# Editing a minibinder against 2-oxo-4-hydroxy-4-carboxy-5-ureidoimidazoline decarboxylase

The target was 2-oxo-4-hydroxy-4-carboxy-5-ureidoimidazoline decarboxylase from Archangiaceae.

Target sequence: MSRLAWLNGLSAEEAQAEFMRCCGVRTWAAALARARPFASEAALFEQADALWARTGPEEWREAMTHHPRIGDVSRLREKYKATGAWSEQEQRGMEGAGGDVIQALADGNRDYEARFGFIFLVCATGKSAAQMLGLLRERISNPPDQELRVAAGEQAKITHIRLEKLLAP

Starting binder sequence: MDPNFEKTEENMKKVRKTIKESLEEIKKIPSKFISKEERELVELIEEYHEKIMSDDPMGAIILYYAAIVAKKLLLFILKKEKNQ

The predicted pose of the binder on its target:
């Protein structure tokens, strides 16, 4: 049985749950589940795109709540420091030339969220931490309405990657 | 931490394997050799490993760092145990 045939054969509730894992907007996931059966993978992606195009700021903010917050990195780092396993070399690395790009990204994400009220969202596939930091530094200066649209665009890219994985053998 | 680490399917498989193996080895160590702080860190890494999706924007970075920390924590605890 193909993955598409499997997906078409799920209950409405089961299909909605699978689509929620791809994009955390309940109305989008429910509507996509109701659009089954899909004749092809292309038809699924076309319908997913069409439904996403009808969303607005409320749905976009909902989607962003389904991603980990940057505080997760800071929390992990602080717990690691408390163990005493944090090496002198690692301490010097944070203070040395080139800096600690992960800490800079964590700090930048905290500032971004304070300014915009939602997390910094970027489709990370194929990007390094340094590249994401660069994008964050460019985007934090955007007007708020523009930045929300940019973030929504990034969510759409993530949704496609996750739908591809859902359909992969 | 390699700032040029690329998020790929293969790299994320290696990251998750490192986390799983490191935590499994720590669990074999008698609890008298595990401090409260170390136990709390293990629990947090387990939570992140279970909860965080690799294709999440920050998820790959969080998991990559967690893998580094898990392996370093394992080696630190083993060294402490050997010195007792």
């Amino acid at each position: 049985m193909s993955r598409l045939a499997w997906l078409n054969g799920l209950s409405a509730e089961e299909a909605q749950a699978e689509f929620m894992r791809c994009c955390g907007v309940r109305t989008w996931a429910a509507a996509l589940a109701r659009a089954r059966p899909f004749a092809s993978e292309a038809a699924l992606f076309e319908q997913a795109d069409a439904l996403w195009a009808r969303t607005g700021p409320e749905e976009w903010r909902e989607a962003m709540t389904h991603h980990p917050r940057i505080g997760d990195v800071s929390r992990l780092r602080e717990k690691y420091k408390a163990t005493g396993a944090w090496s002198e070399q690692e301490q010097r690395g944070m203070e040395g030339a080139g800096g600690d790009v992960i800490q800079a990204l964590a700090d930048g994400n905290r500032d971004y969220e304070a300014r915009f009220g939602f997390i910094f969202l970027v489709c990370a596939t194929g990007k390094s931490a340094a590249q994401m930091l660069g994008l964050l530094r460019e985007r934090i200066s955007n007007p708020p309405d523009q930045e929300l649209r940019v973030a929504a665009g990034e969510q759409a890219k993530i949704t496609h990657i996750r739908l591809e994985k859902l359909l992969a053998p | 931490m390699d700032p040029n680490f690329e998020k790929t399917e293969e790299n994320m498989k290696k990251v998750r394997k490192t986390i799983k193996e490191s935590l499994e080895e720590i669990k074999k160590i008698p609890s008298k050799f595990i401090s409260k702080e170390e136990r709390e860190l293990v629990e947090l890494i387990e939570e992140y490993h279970e909860k965080i999706m690799s294709d999440d924007p920050m998820g790959a970075i969080i998991l990559y760092y967690a893998a580094i920390v898990a392996k370093k924590l394992l080696l630190f605890i083993l060294k402490k145990e050997k010195n007792q």

All structures and binding effects described here were computed, and none has been checked by experiment.

1. The first design made the edit E38K in the binder's second helix, where the glutamate had rested against target T83. Predicted affinity fell steeply from the starting baseline. The variant could not be placed reliably on the target, so its contacts were unknown. Charge reversal may have been responsible, although one contact with a neutral threonine hardly explained so large a loss.

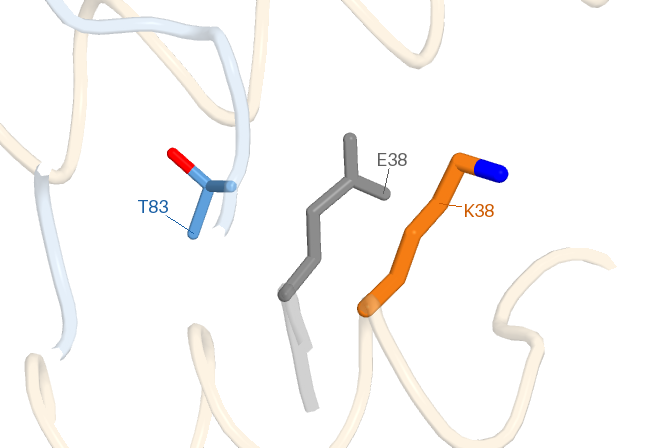
E38K beside target T83, with the variant overlaid on the earlier pose (old side chain gray, new one orange, target residues blue). Only one of the repeated predictions is pictured each time, with dashes for its possible hydrogen bonds; the discussion ignores those that don't recur across predictions.

2. D56E lengthened a loop aspartate that hydrogen-bonded to target H67, touched P68 and formed a salt bridge with R162. The ranking was essentially unchanged, and the baseline stayed. Glutamate reproduced these interactions, suggesting that the site could accommodate a carboxylate on a longer side chain.

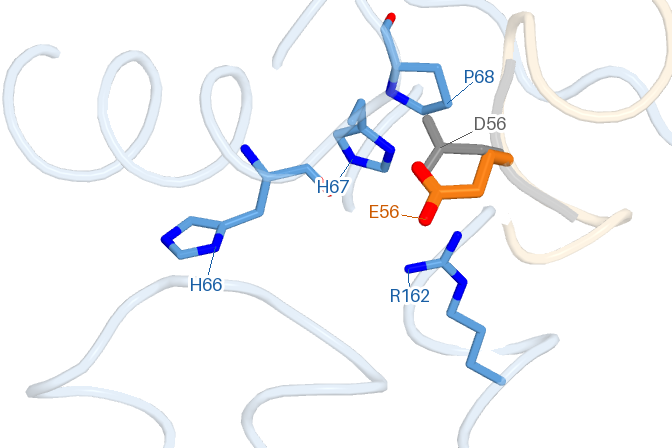
D56E with target H66, H67, P68 and R162.

3. L41Q/K72I changed a second-helix leucine lying against target K79, Y80 and T83, and a third-helix lysine paired with target E90. The design ranked worse. In a shifted pose, Q41 hydrogen-bonded to the target's D72 backbone, while I72 met target R77 and M94. Losing either the leucine's nonpolar packing or the salt bridge could have been costly.

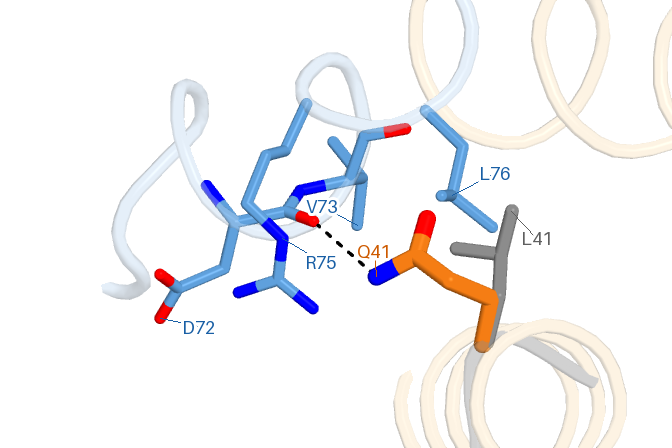
L41Q near target D72, V73, R75 and L76, with the old binder overlaid on the new pose.

4. K7F replaced a lysine in the binder's N-terminal loop that touched target A124 and hydrogen-bonded to T125 and the G126 backbone. Predicted affinity rose sharply, and this became the baseline. F7 lay against target S128, A129 and M132, with backbone hydrogen bonds to G126 and K127. Binder P3 and D55 gained backbone bonds to target A129 and A124, respectively. The ring probably suited the nonpolar patch and helped seat the surrounding backbone.

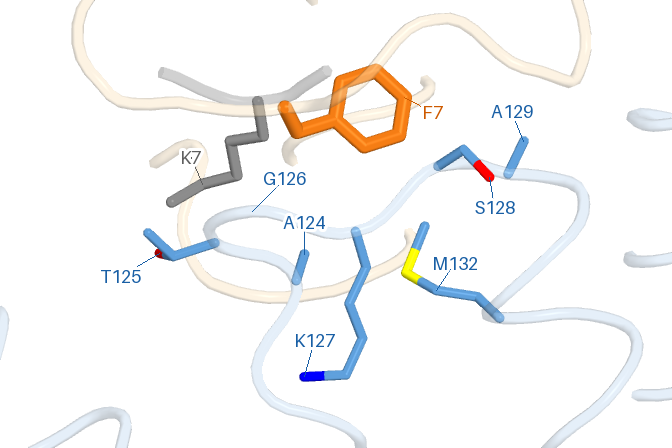
K7F along target residues A124 to A129 and M132.

5. P3L/F7R altered that phenylalanine along with a loop proline that touched target V101 and made backbone hydrogen bonds with S128, A129 and A130. The pair was expected to hurt binding greatly. L3 reached target G98 and I102, but R7 found no lasting partner. A charged side chain likely fitted the nonpolar patch poorly, though the proline edit may also have contributed.

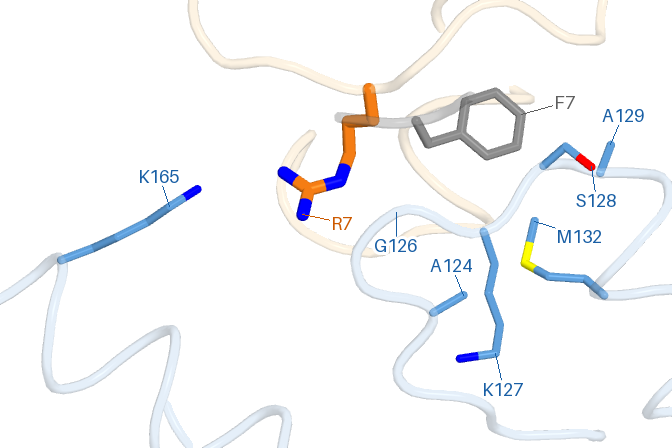
F7R with target G126, K127, S128, A129 and M132.

6. F5L/Y48W changed a loop residue grazing target K127 to A129, and a second-helix tyrosine that contacted target D72 and L76 and hydrogen-bonded to the D72 backbone. Predicted affinity fell. L5 remained peripheral, W48 kept the packing without the hydrogen bond, and binder P57 lost contact with target V122 and M132. Tryptophan's bulk may have disturbed the fit, but neither edit was tested alone.

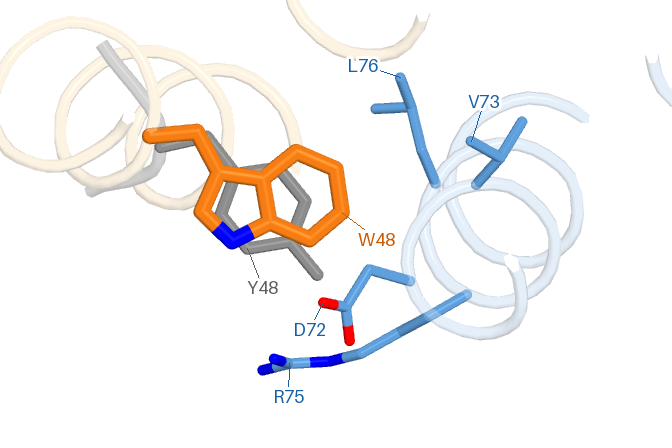
Y48W among target D72, V73, R75 and L76.

7. Y48H put a smaller ring in place of the same tyrosine beside target D72 and L76. It ranked about level with the baseline and was not kept. Histidine only brushed those residues and lacked the hydrogen bond. That bond therefore seemed dispensable, and its loss an unlikely explanation for the previous design's result.

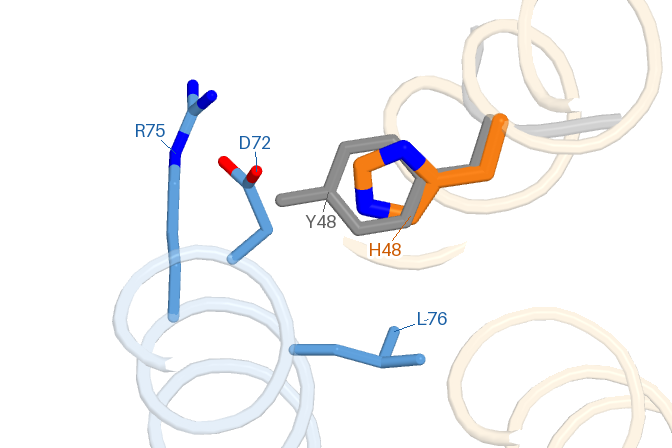
Y48H beside target D72, R75 and L76.

8. F7M/E37W replaced the ring lying on target S128, A129 and M132, and a second-helix glutamate touching target A82 and T83. This combination ranked worse. W37 kept the same neighbors. M7 preserved the backbone hydrogen bonds but leaned only on target M132, so a flexible chain may have covered the patch less well than a ring. The two effects were not separated.

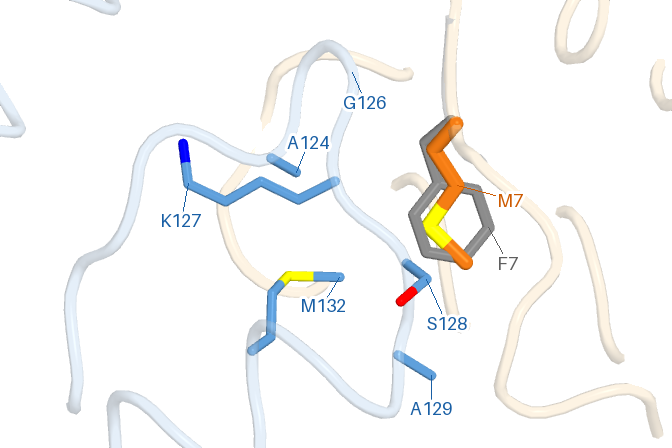
F7M with target G126, K127, S128, A129 and M132.

9. M1W enlarged the binder's first residue, which contacted target I102. The edit was expected to hurt binding. Tryptophan kept that contact, reached target G98 and A129, and hydrogen-bonded to the G98 backbone. However, binder I52 and I61 parted from target P68 and L105, respectively, so the local gains perhaps came at the expense of fit elsewhere.

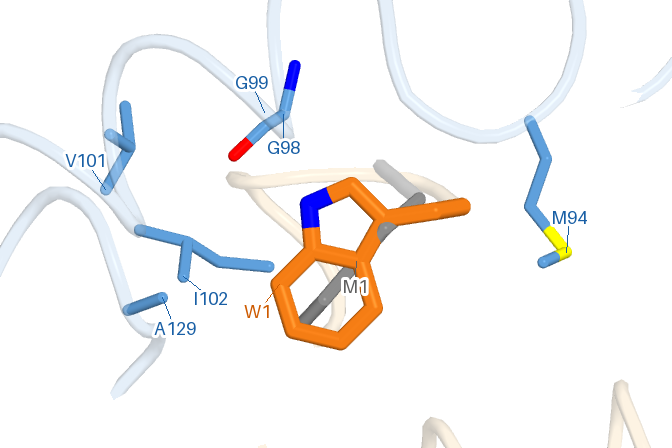
M1W near target G98, V101, I102 and A129.

10. D56R/G59L changed the aspartate bonded to target H67 and R162, and a third-helix glycine just within reach of target P68. The design ranked far worse. R56 touched target H67, L121 and I158 but brought its positive charge near R162. L59 merely grazed target I70, and binder Y48 lost its contacts. Exchanging a salt bridge for repulsion was a plausible cause, though leucine's added bulk could also have mattered.

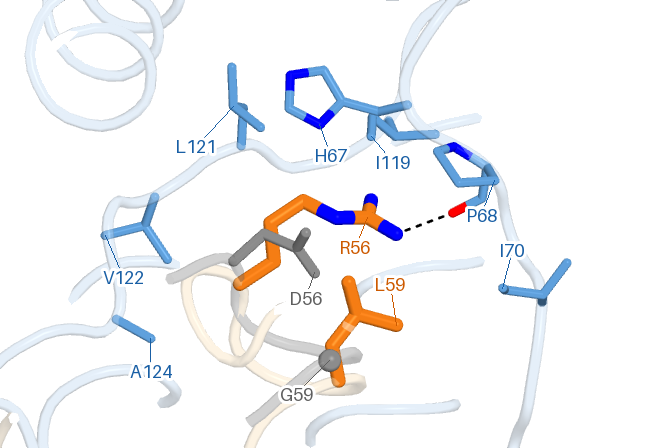
D56R/G59L with target H67, P68, I70 and L121.

11. P3E/P57N replaced two prolines, one beside target V101 and S128 to A130, the other at the start of the third helix against target L121, V122 and M132. Predicted affinity rose, and both edits joined K7F in the baseline. E3 retained the backbone bonds and added packing with target A130. N57 kept the proline's neighbors while hydrogen-bonding to the target backbone at F120 and V122. Unlike proline, asparagine can donate hydrogen bonds from both backbone and side chain, which may explain the gain, although neither edit could be credited alone.

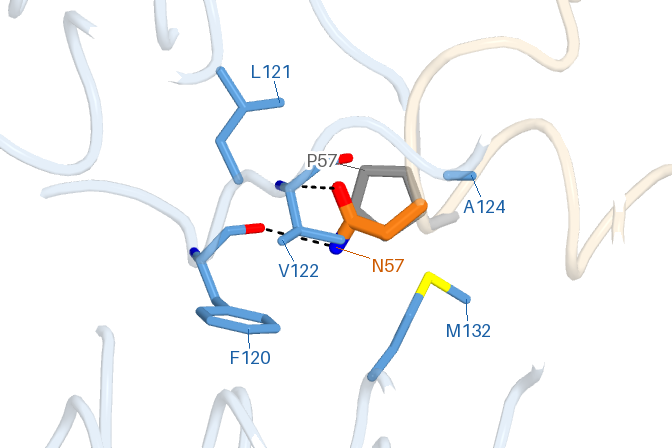
P57N with target F120, L121, V122, A124 and M132.

12. E37D shortened the glutamate next to target A82 and T83. Predicted affinity held roughly steady, leaving the baseline in place. Aspartate touched both residues, so the extra reach was apparently unnecessary.

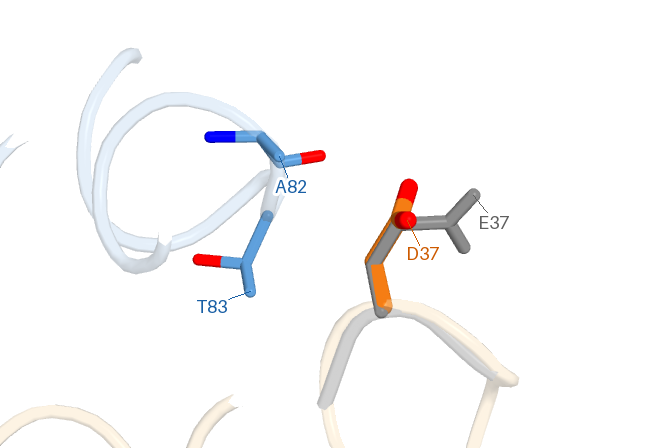
E37D beside target A82 and T83.

13. T8S removed a methyl group from a loop threonine that skimmed target G126. The design ranked much the same and was set aside. Serine stayed equally peripheral, while binder E6 picked up a contact with target G126. The methyl probably contributed little.

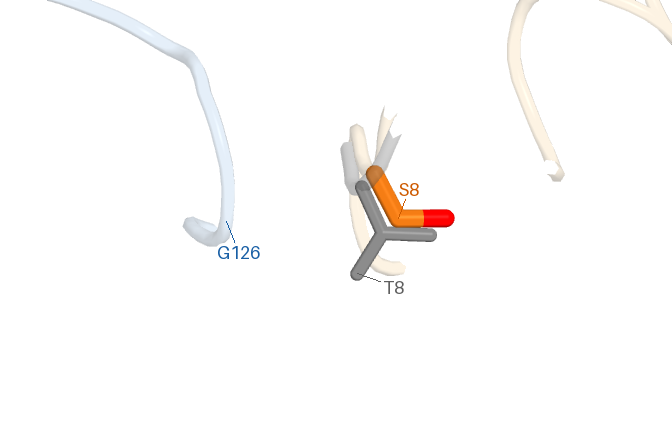
T8S next to target G126.

14. E37R reversed the charge of the glutamate beside target A82 and T83. It was expected to make little difference, and the baseline stood. Arginine retained only the A82 contact. With both charges tolerated, this position seemed to depend little on electrostatics.

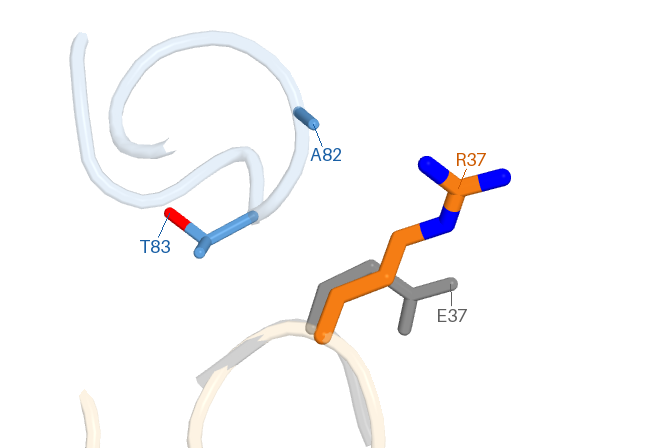
E37R with target A82 and T83.

15. Y65R replaced a third-helix tyrosine nestled against target L76, R77 and I102. Predicted affinity dropped heavily, and no dependable binding arrangement emerged. The ring likely supplied important nonpolar packing, whereas arginine would have brought a like charge close to target R77.

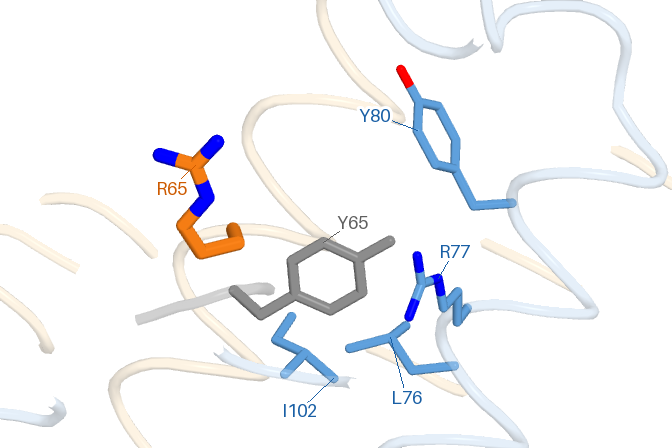
Y65R near target L76, R77, Y80 and I102, with the variant overlaid on the earlier pose.

16. A66P changed a third-helix alanine in glancing contact with target L76. It ranked far below the baseline. P66 met target V73 as the binder shifted, and binder E3 lost its backbone bond to target S128. Proline lacks the backbone hydrogen that a mid-helix residue normally donates, so it probably distorted this interface helix.

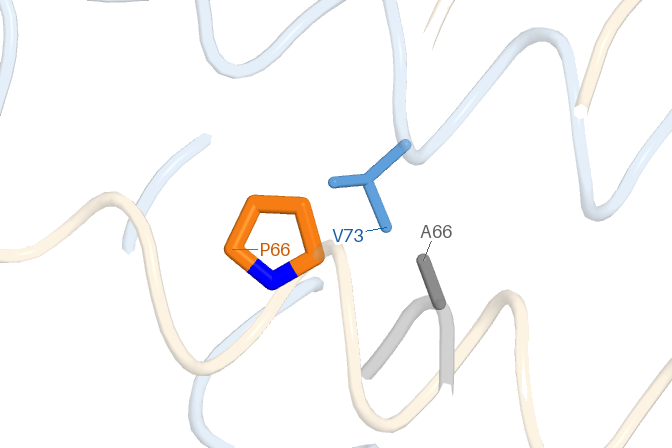
A66P beside target V73, with the old binder overlaid on the new pose.

17. E9Y replaced a first-helix glutamate that formed a salt bridge with target K165. Predicted affinity scarcely moved, and the edit was not carried forward. Tyrosine lay against the same lysine, and binder M53 gained a contact with target R21. Either the new packing compensated or the salt bridge had been worth little.

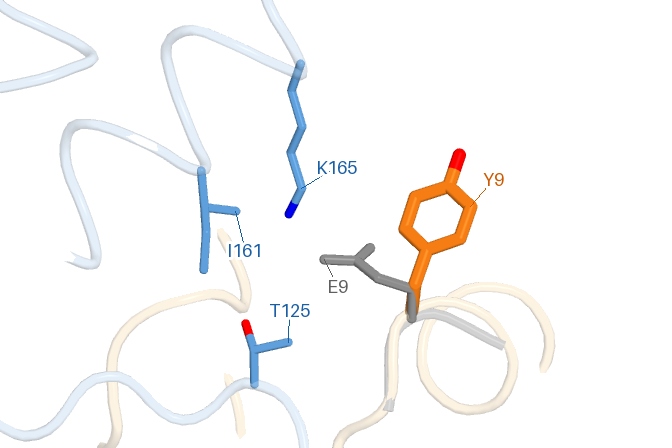
E9Y with target T125, I161 and K165.

18. M58Y/K72L edited two third-helix residues, a methionine against target P68, R69 and I70, and the lysine that touched target Y80 and paired with E90. Together they were expected to hurt binding severely. The binder shifted, leaving Y58 only brushing target A124 and M132, and L72 without a consistent partner. The rigid ring may have fitted the methionine's site badly, the salt bridge may have been needed, or both.

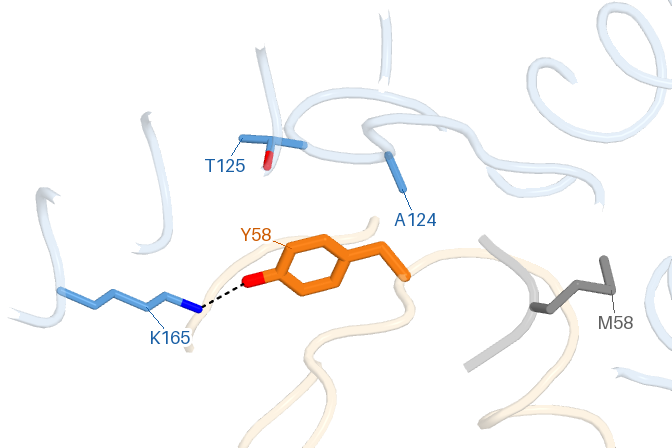
M58Y near target A124, T125 and K165, with the old binder overlaid on the new pose.

The best design overall was design 11, carrying P3E/K7F/P57N. It ranked far better than the start, and its interface was predicted with confidence.

Final binder sequence: MDENFEFTEENMKKVRKTIKESLEEIKKIPSKFISKEERELVELIEEYHEKIMSDDNMGAIILYYAAIVAKKLLLFILKKEKNQ

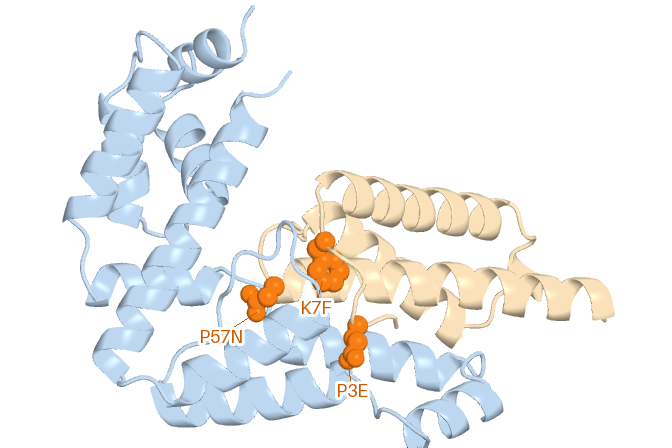
The final complex, with the target pale blue, the binder pale orange and the side chains changed from the start as orange spheres.

For this target, the predictions favored a binder that hydrogen-bonded to the target backbone between F120 and A130 while covering the nonpolar patch at A129 and M132. Phenylalanine at binder position 7 had the clearest support, and glutamate at 3 with asparagine at 57 helped as a pair. They also favored keeping tyrosine at 65 and glutamate at 38. Evidence resting partly or wholly on paired edits pointed to an acidic residue at 56 facing target R162, leucine at 41, methionine at 58, and lysine at 72 facing target E90.

Binder positions 8, 9 and 37 tolerated the single edits tried, and 48 accepted histidine. The predictions argued against positive charge at binder positions 7, 38, 56 and 65, tryptophan at 1 and possibly 48, and proline in the middle of the third helix.